Scientist: The target is a type IV toxin-antitoxin system AbiEi family antitoxin domain-containing protein from Flavobacteriales.

Target sequence: METSKSQIENKIMKSSRGELFFADDFSKYGSSENIRQVLSRLEKEGVLERIAHGIYLKPKIDSLLGTVYPNTEEVAKEIAKRDKSLIAPTGVLALFLLGLSSQVPLKAVYLTDGSPREIKIGKRSVRFKRTTPKSFAIKDELLHLIVQAFKEIGQKEVSADFLHRIKPAVKKLTKETIKSQLKYAPVWIQKNINNLYQSTKDVD

Starting nanobody, numbered sequentially: QVQLQESGGGLVQAGGSLRLSCVASGRSISDDLVVWFRQAPGKERKFVAAIYRSITRYAESVKGRFTISRDNAKNTVHLQMNSLKPEDTAVYYCHSVSFLENEDYWGKGTQVTVSS

Folding the sequences together gives this model.
Amino acid sequence: METSKSQIENKIMKSSRGELFFADDFSKYGSSENIRQVLSRLEKEGVLERIAHGIYLKPKIDSLLGTVYPNTEEVAKEIAKRDKSLIAPTGVLALFLLGLSSQVPLKAVYLTDGSPREIKIGKRSVRFKRTTPKSFAIKDELLHLIVQAFKEIGQKEVSADFLHRIKPAVKKLTKETIKSQLKYAPVWIQKNINNLYQSTKDVD
Amino acid sequence: QVQLQESGGGLVQAGGSLRLSCVASGRSISDDLVVWFRQAPGKERKFVAAIYRSITRYAESVKGRFTISRDNAKNTVHLQMNSLKPEDTAVYYCHSVSFLENEDYWGKGTQVTVSS
């Protein structure tokens, strides 16, 4: 008869290499403390590699290449899916895409409405910074980028020049998008976007 | 191993059209920022167009004439170039940026030549 700890070990040993394991996946086999103890032991023994809090990888070992890690982007998206959360690049990308910065961004920190995490896969890492859940209720991609651009600049740095330069993007928003989604942005951003949108509407 | 391969360049008369393709292998670029650049001989590399998901940006000199698009099923980004002018003559480069991996990739370029 297998103990609950033995059942957890057997499931992991039978699994394919390269597979991710979440501590919560083993809830039917024992208490949270038992599960953590088993996973911690398997990590110390080199069977698992901890890539984030409560998340483990069964590494794939190639005789010529050594440890073969899964694609970092795929792992990060799987974690976000498990957390039932959204991730998005930071406002630097928004500034570039809206024509407010000339430099192509090469690095980003992902925003999440879930738990902040640092995910380490081999030598690579991805960091999720927490933001307000309200900002992820904005499903319209353009409105989301405009909100992220305002956040990147910051309320104190909003100038007449910035407002002039972002106005063409605001003009492309639909009335329906503003009515249904703008309320999830910070109030100071709502005010700026509404003022800009009204100026485009008044000229119609 | 990630590779980007541009194609679709060539010689065309002014006013004509070409369609460039950038095909990626080794990973999906569906969530990448993909940018077209061009470089004329002896000049600096210049921004042409970018796409991220459904959002596009164009250099002022190509707005209304060029259209960037994405075919995720084929792991490909296209640049449709209409109403071509001699000043569009350049080597066109595809640049793909993966923010999650903190890596970027360049294609080898494709020559576009527009005769007057």

Colleague: All structures and binding effects here are computed rather than measured, so they may be mistaken.

Scientist: What does Y52S+R57Q+N102Y do to the nanobody?

Colleague: It makes a much poorer predicted binder, with no reliable pose. Originally, CDR2's Tyr52 and Arg57 cover a hydrophobic target patch around Leu93, Phe96 and Leu97, while CDR3's Asn102 only grazes the target. Shortening the first two may uncover that patch, but the three effects cannot be separated.

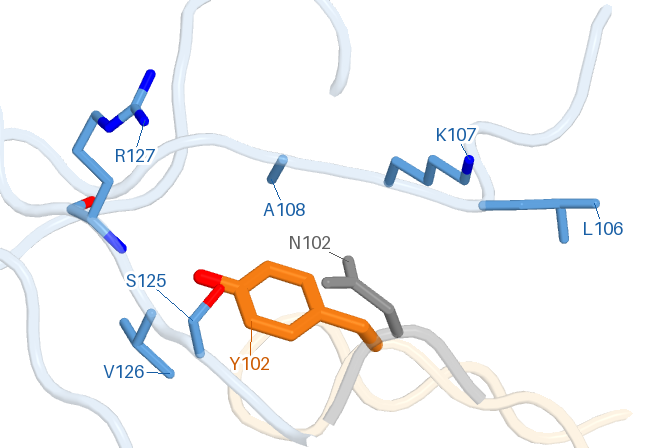
N102Y overlaid on the starting pose near target Leu106, Lys107 and Ser125, with the old side chain gray, the new orange and target residues blue. Dashes in these pictures mark polar contacts in a single prediction; the text goes by what most predictions agree on, which may be fewer bonds.

Scientist: What about R53Y alone?

Colleague: This is a much poorer predicted binder too, and cannot be placed confidently. CDR2's Arg53 lies against target Glu141. A neutral ring may suit that acidic neighbor less than a flexible, positive side chain does.

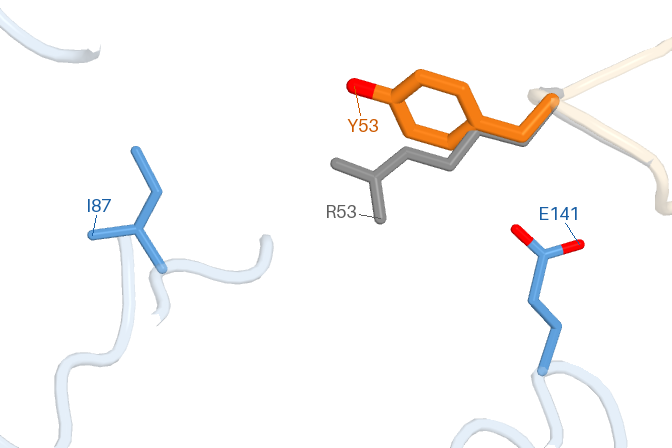
R53Y overlaid on the starting pose near target Ile87 and Glu141.

Scientist: And R57M?

Colleague: Again a far poorer predicted binder, with no dependable pose. The binder's Arg57 hydrogen-bonds to the backbone of target Phe96 and Ser101 and rests against Phe96, Leu97 and Gly99. Methionine can pack but cannot donate those bonds, which suggests they matter.

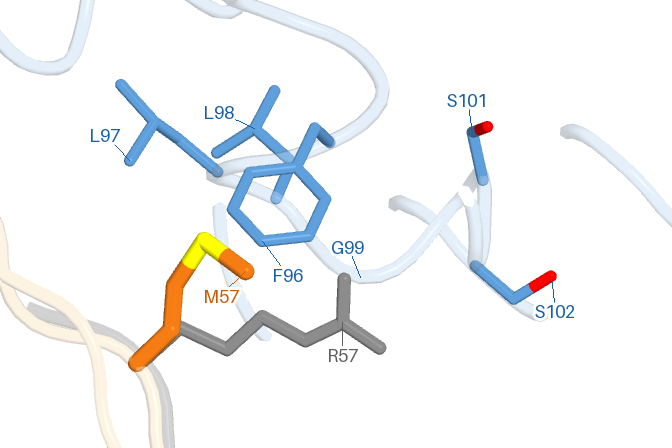
R57M overlaid on the starting pose near target Phe96, Leu97 and Ser101.

Scientist: How does S54Y fare?

Colleague: It is a poorer predicted binder, and its placement is uncertain. CDR2's Ser54 hydrogen-bonds to target Glu141 through both backbone and side chain. Tyrosine probably holds its hydroxyl too far out to do the same.

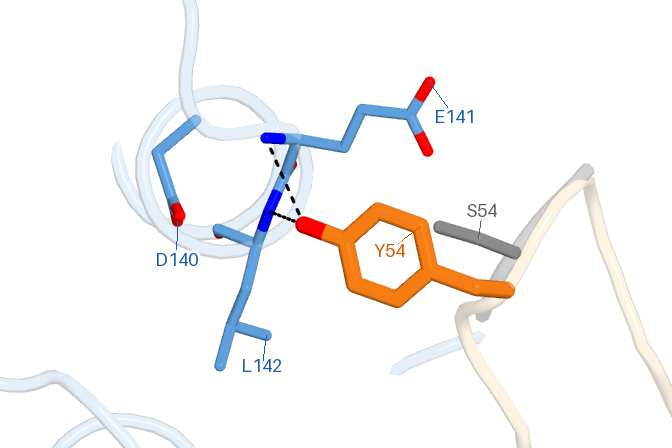
S54Y near target Asp140, Glu141 and Leu142.

Scientist: What happens with D31E+R53Y+S54T?

Colleague: The result is a poorer predicted binder. CDR1's Glu31 keeps an unfavorable negative charge near target Glu73. The binder's Tyr53 hardly reaches target Glu141, and Thr54 keeps only the side-chain bond to it. That looser hold may outweigh new bonds from CDR3's backbone to target Tyr110.

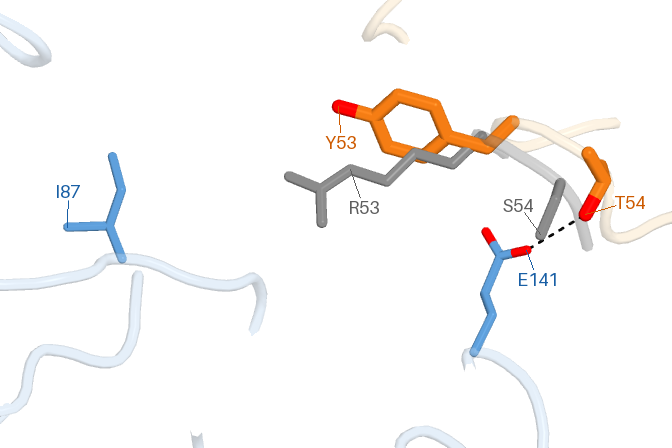
S54T and R53Y near target Ile87 and Glu141.

Scientist: And A50M+R53Y+E103D?

Colleague: That gives a much poorer predicted binder, without a trustworthy pose. Methionine might crowd target Phe96, where CDR2's Ala50 sits, and a shorter acid might weaken the salt bridge from CDR3's Glu103 to target Arg124. But R53Y alone already costs heavily, so neither can be blamed.

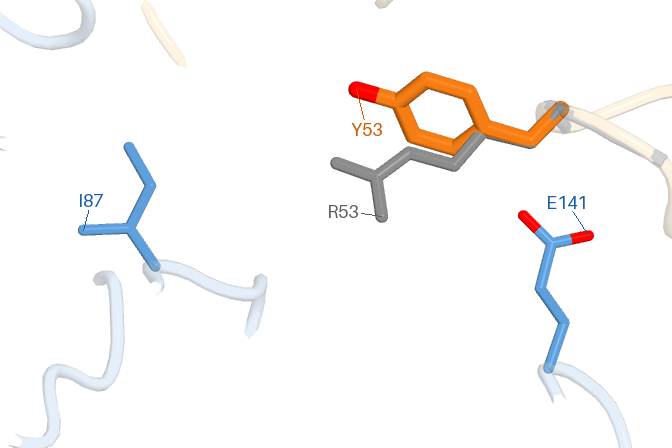
R53Y overlaid on the starting pose beside target Ile87 and Glu141.

Scientist: What does Y52F do?

Colleague: It yields a better predicted binder and becomes the best design so far. The binder's ring contacts target Pro89, Leu93 and Leu97 both before and after. Since only the hydroxyl goes, I infer that this nonpolar site prefers not to bury a polar group.

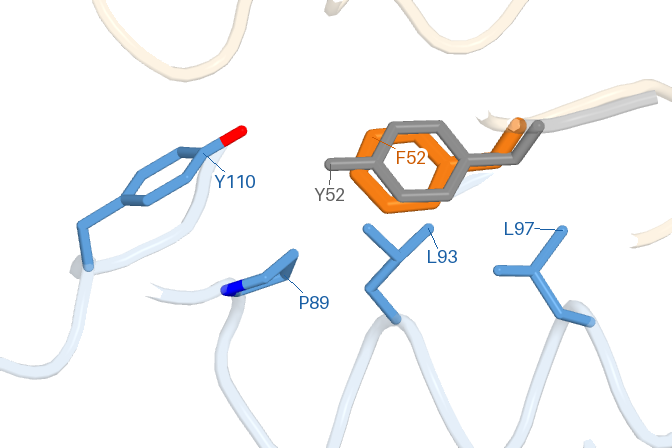
Y52F near target Pro89, Leu93, Leu97 and Tyr110.

Scientist: On that Phe52 design, what about E101A+N102D+D104Q in CDR3?

Colleague: It is a comparable predicted binder, so the mutations are not kept. In the Phe52 design, the binder's Glu101 forms a salt bridge with target Arg124, and Asn102 hydrogen-bonds to target Ser125. Both links go, while Gln104 settles against target Leu106 and Ser98 bonds to target Glu73. Gains and losses may cancel.

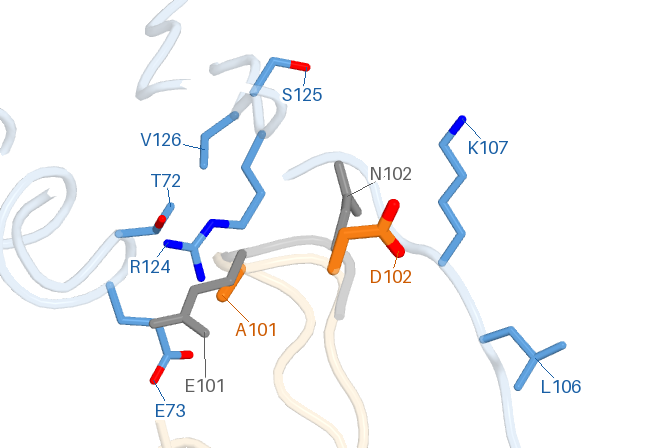
E101A and N102D near target Thr72, Lys107, Arg124 and Ser125.

Scientist: And R53N+N102D+D104Q?

Colleague: This one is a poorer predicted binder. The binder's Asn53 trades packing for a hydrogen bond with target Glu141. Asp102 swaps the bonds to target Ser125 for a salt bridge with target Lys107, and Gln104 only brushes target Leu106. These exchanges don't single out a cause.

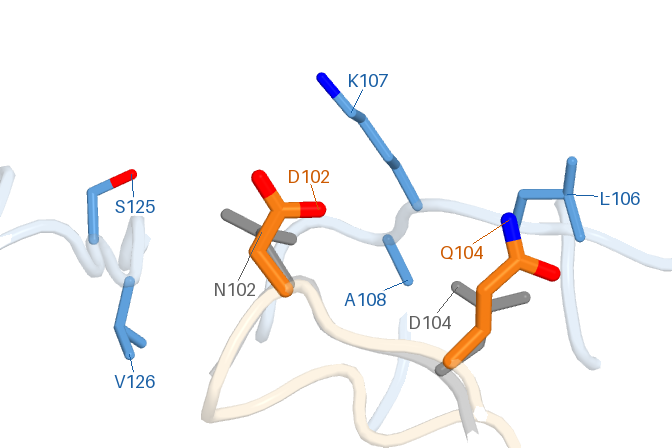
N102D and D104Q near target Leu106, Lys107 and Ser125.

Scientist: What does R53N do by itself?

Colleague: It also makes a poorer predicted binder, although the binder's Asn53 stays against target Glu141 and adds a hydrogen bond. The contacts don't explain the drop. As with tyrosine, losing the positive charge may matter in this setting.

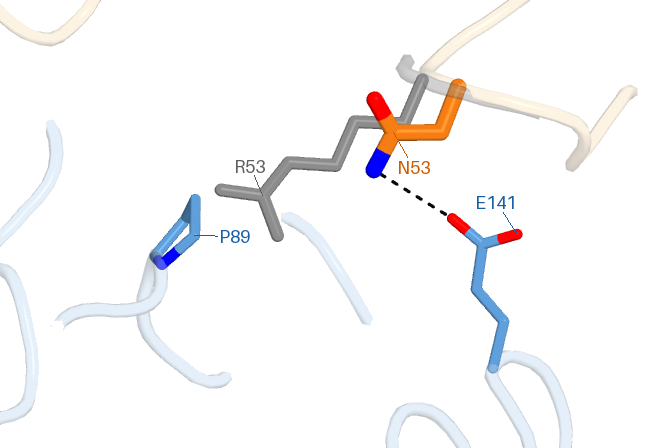
R53N near target Pro89 and Glu141.

Scientist: How about S98N?

Colleague: It is neither a better nor a poorer predicted binder, so the Phe52 design stands. CDR3's Ser98 has no lasting contact, whereas the longer asparagine hydrogen-bonds to target Glu73. That bond may do little more than replace bonds to water.

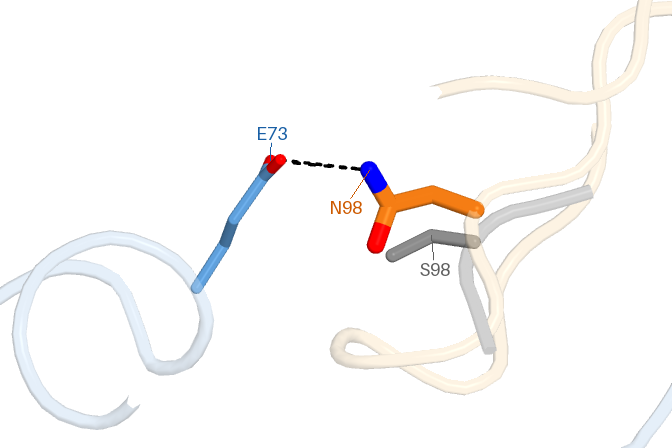
S98N near target Glu73.

Scientist: What comes of S30K+E101A+N102D?

Colleague: A better predicted binder, and all three are carried forward. The binder's position 30, in CDR1, makes no stable contact either way. Ala101 gives up the salt bridge to target Arg124, but Asp102 forms one with target Lys107 while still bonding to target Ser125's backbone. The binder's Leu100 gains a backbone bond with target Glu73 and packing against target Lys77 and Ile87. CDR3 may sit better, though the same two CDR3 mutations bring no gain alongside D104Q.

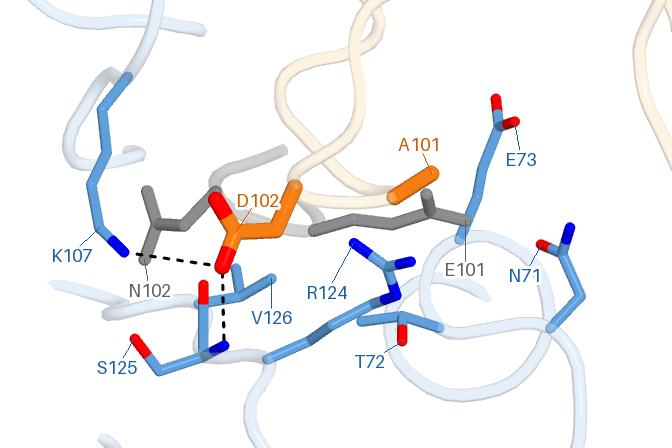
N102D and E101A near target Glu73, Lys107, Arg124 and Ser125.

Scientist: From there, what about L33F+V97P+A101T?

Colleague: That is a poorer predicted binder. CDR1's Phe33 adds target Leu97 and Val104 to leucine's contacts, CDR3's Pro97 gains a backbone bond to target Arg124, and Thr101 makes only glancing contact. However, the pose shifts: the binder's Ser54 loses its backbone bond to target Glu141, and Ile55 leaves target Glu141 and Leu142. The new contacts may come at CDR2's expense.

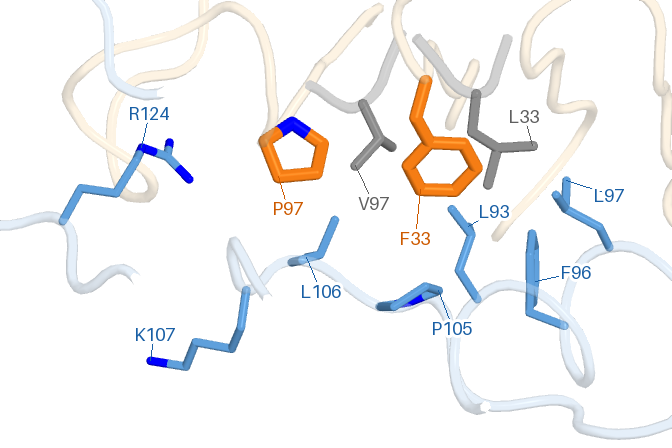
L33F and V97P near target Leu93, Phe96, Leu106 and Arg124.

Scientist: And F52Y+A101E+D102N?

Colleague: It is a far poorer predicted binder than the best design so far. These reversions leave only S30K. The binder's Tyr52 returns a hydroxyl to the nonpolar patch, and Glu101 regains target Arg124. Meanwhile Asn102 loses the bridge to target Lys107, and Leu100 its backbone bond with target Glu73. Lys30 apparently cannot sustain the gains alone.

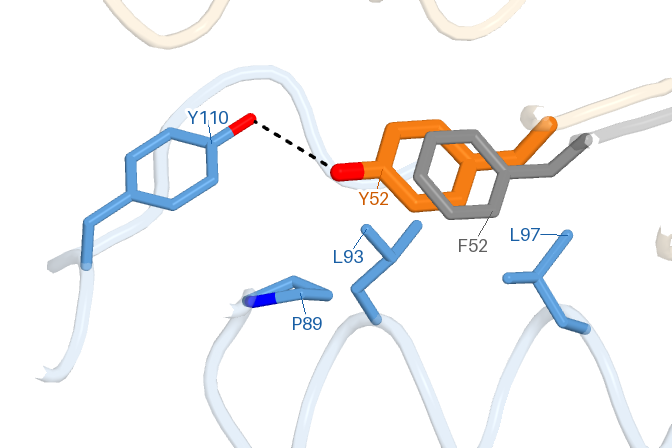
F52Y near target Pro89, Leu93, Leu97 and Tyr110.

Scientist: What about R53N+V97I+S98N?

Colleague: This is a better predicted binder, and the mutations are kept. The binder's Asn53 and Asn98 hydrogen-bond to target Glu141 and Glu73 respectively, while Ile97 meets target Leu106 as valine does. Ser54 and Leu100 each lose a backbone bond, so the contacts only partly explain the gain. Isoleucine may fill the space better, but it is never tried alone. Singly, on the earlier design, R53N hurts and S98N is neutral, so context seems important.

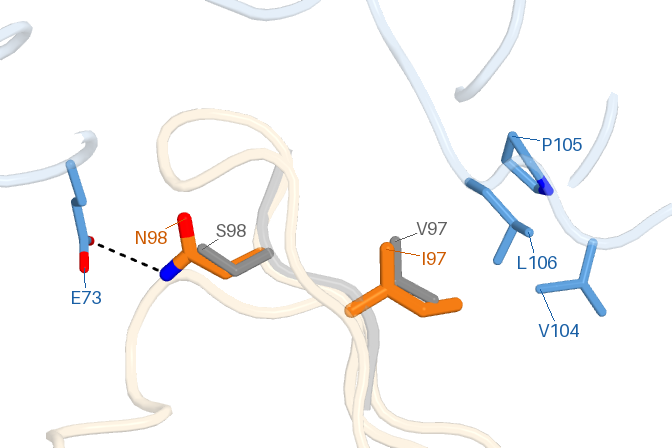
V97I and S98N near target Glu73, Val104, Pro105 and Leu106.

Scientist: Which design is best overall?

Colleague: That last one, with S30K+Y52F+R53N+V97I+S98N+E101A+N102D. It is a much better predicted binder than the start, with a confidently modelled interface.

Final sequence: QVQLQESGGGLVQAGGSLRLSCVASGRSIKDDLVVWFRQAPGKERKFVAAIFNSITRYAESVKGRFTISRDNAKNTVHLQMNSLKPEDTAVYYCHSINFLADEDYWGKGTQVTVSS

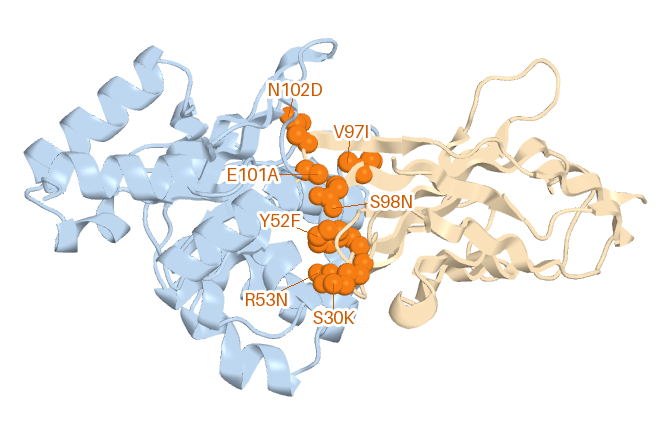
The final complex, with the target pale blue, the binder pale orange and side chains differing from the start as orange spheres.

Scientist: So what does this target want from a binder?

Colleague: The predictions favor nonpolar side chains over the target's Pro89, Leu93, Phe96, Leu97 and Val104 to Leu106. The binder supplies Leu33, Val35, Phe47, Ala50, Phe52, Ile55, Ile97 and Phe99, with Leu100 against target Ile87 and Tyr110. Phenylalanine beats tyrosine at position 52, the clearest single gain.

Around that core, they favor Arg57 bonding to the target's backbone, a small Ser54 bonding to target Glu141, and acids at binder positions 102 and 103 facing target Lys107 and Arg124. Asn53, Asn98 and Ala101 are supported only in combinations.

They argue against replacing the binder's Arg57, putting tyrosine at 53 or 54, and accepting a new contact that loosens CDR2's hold on the target.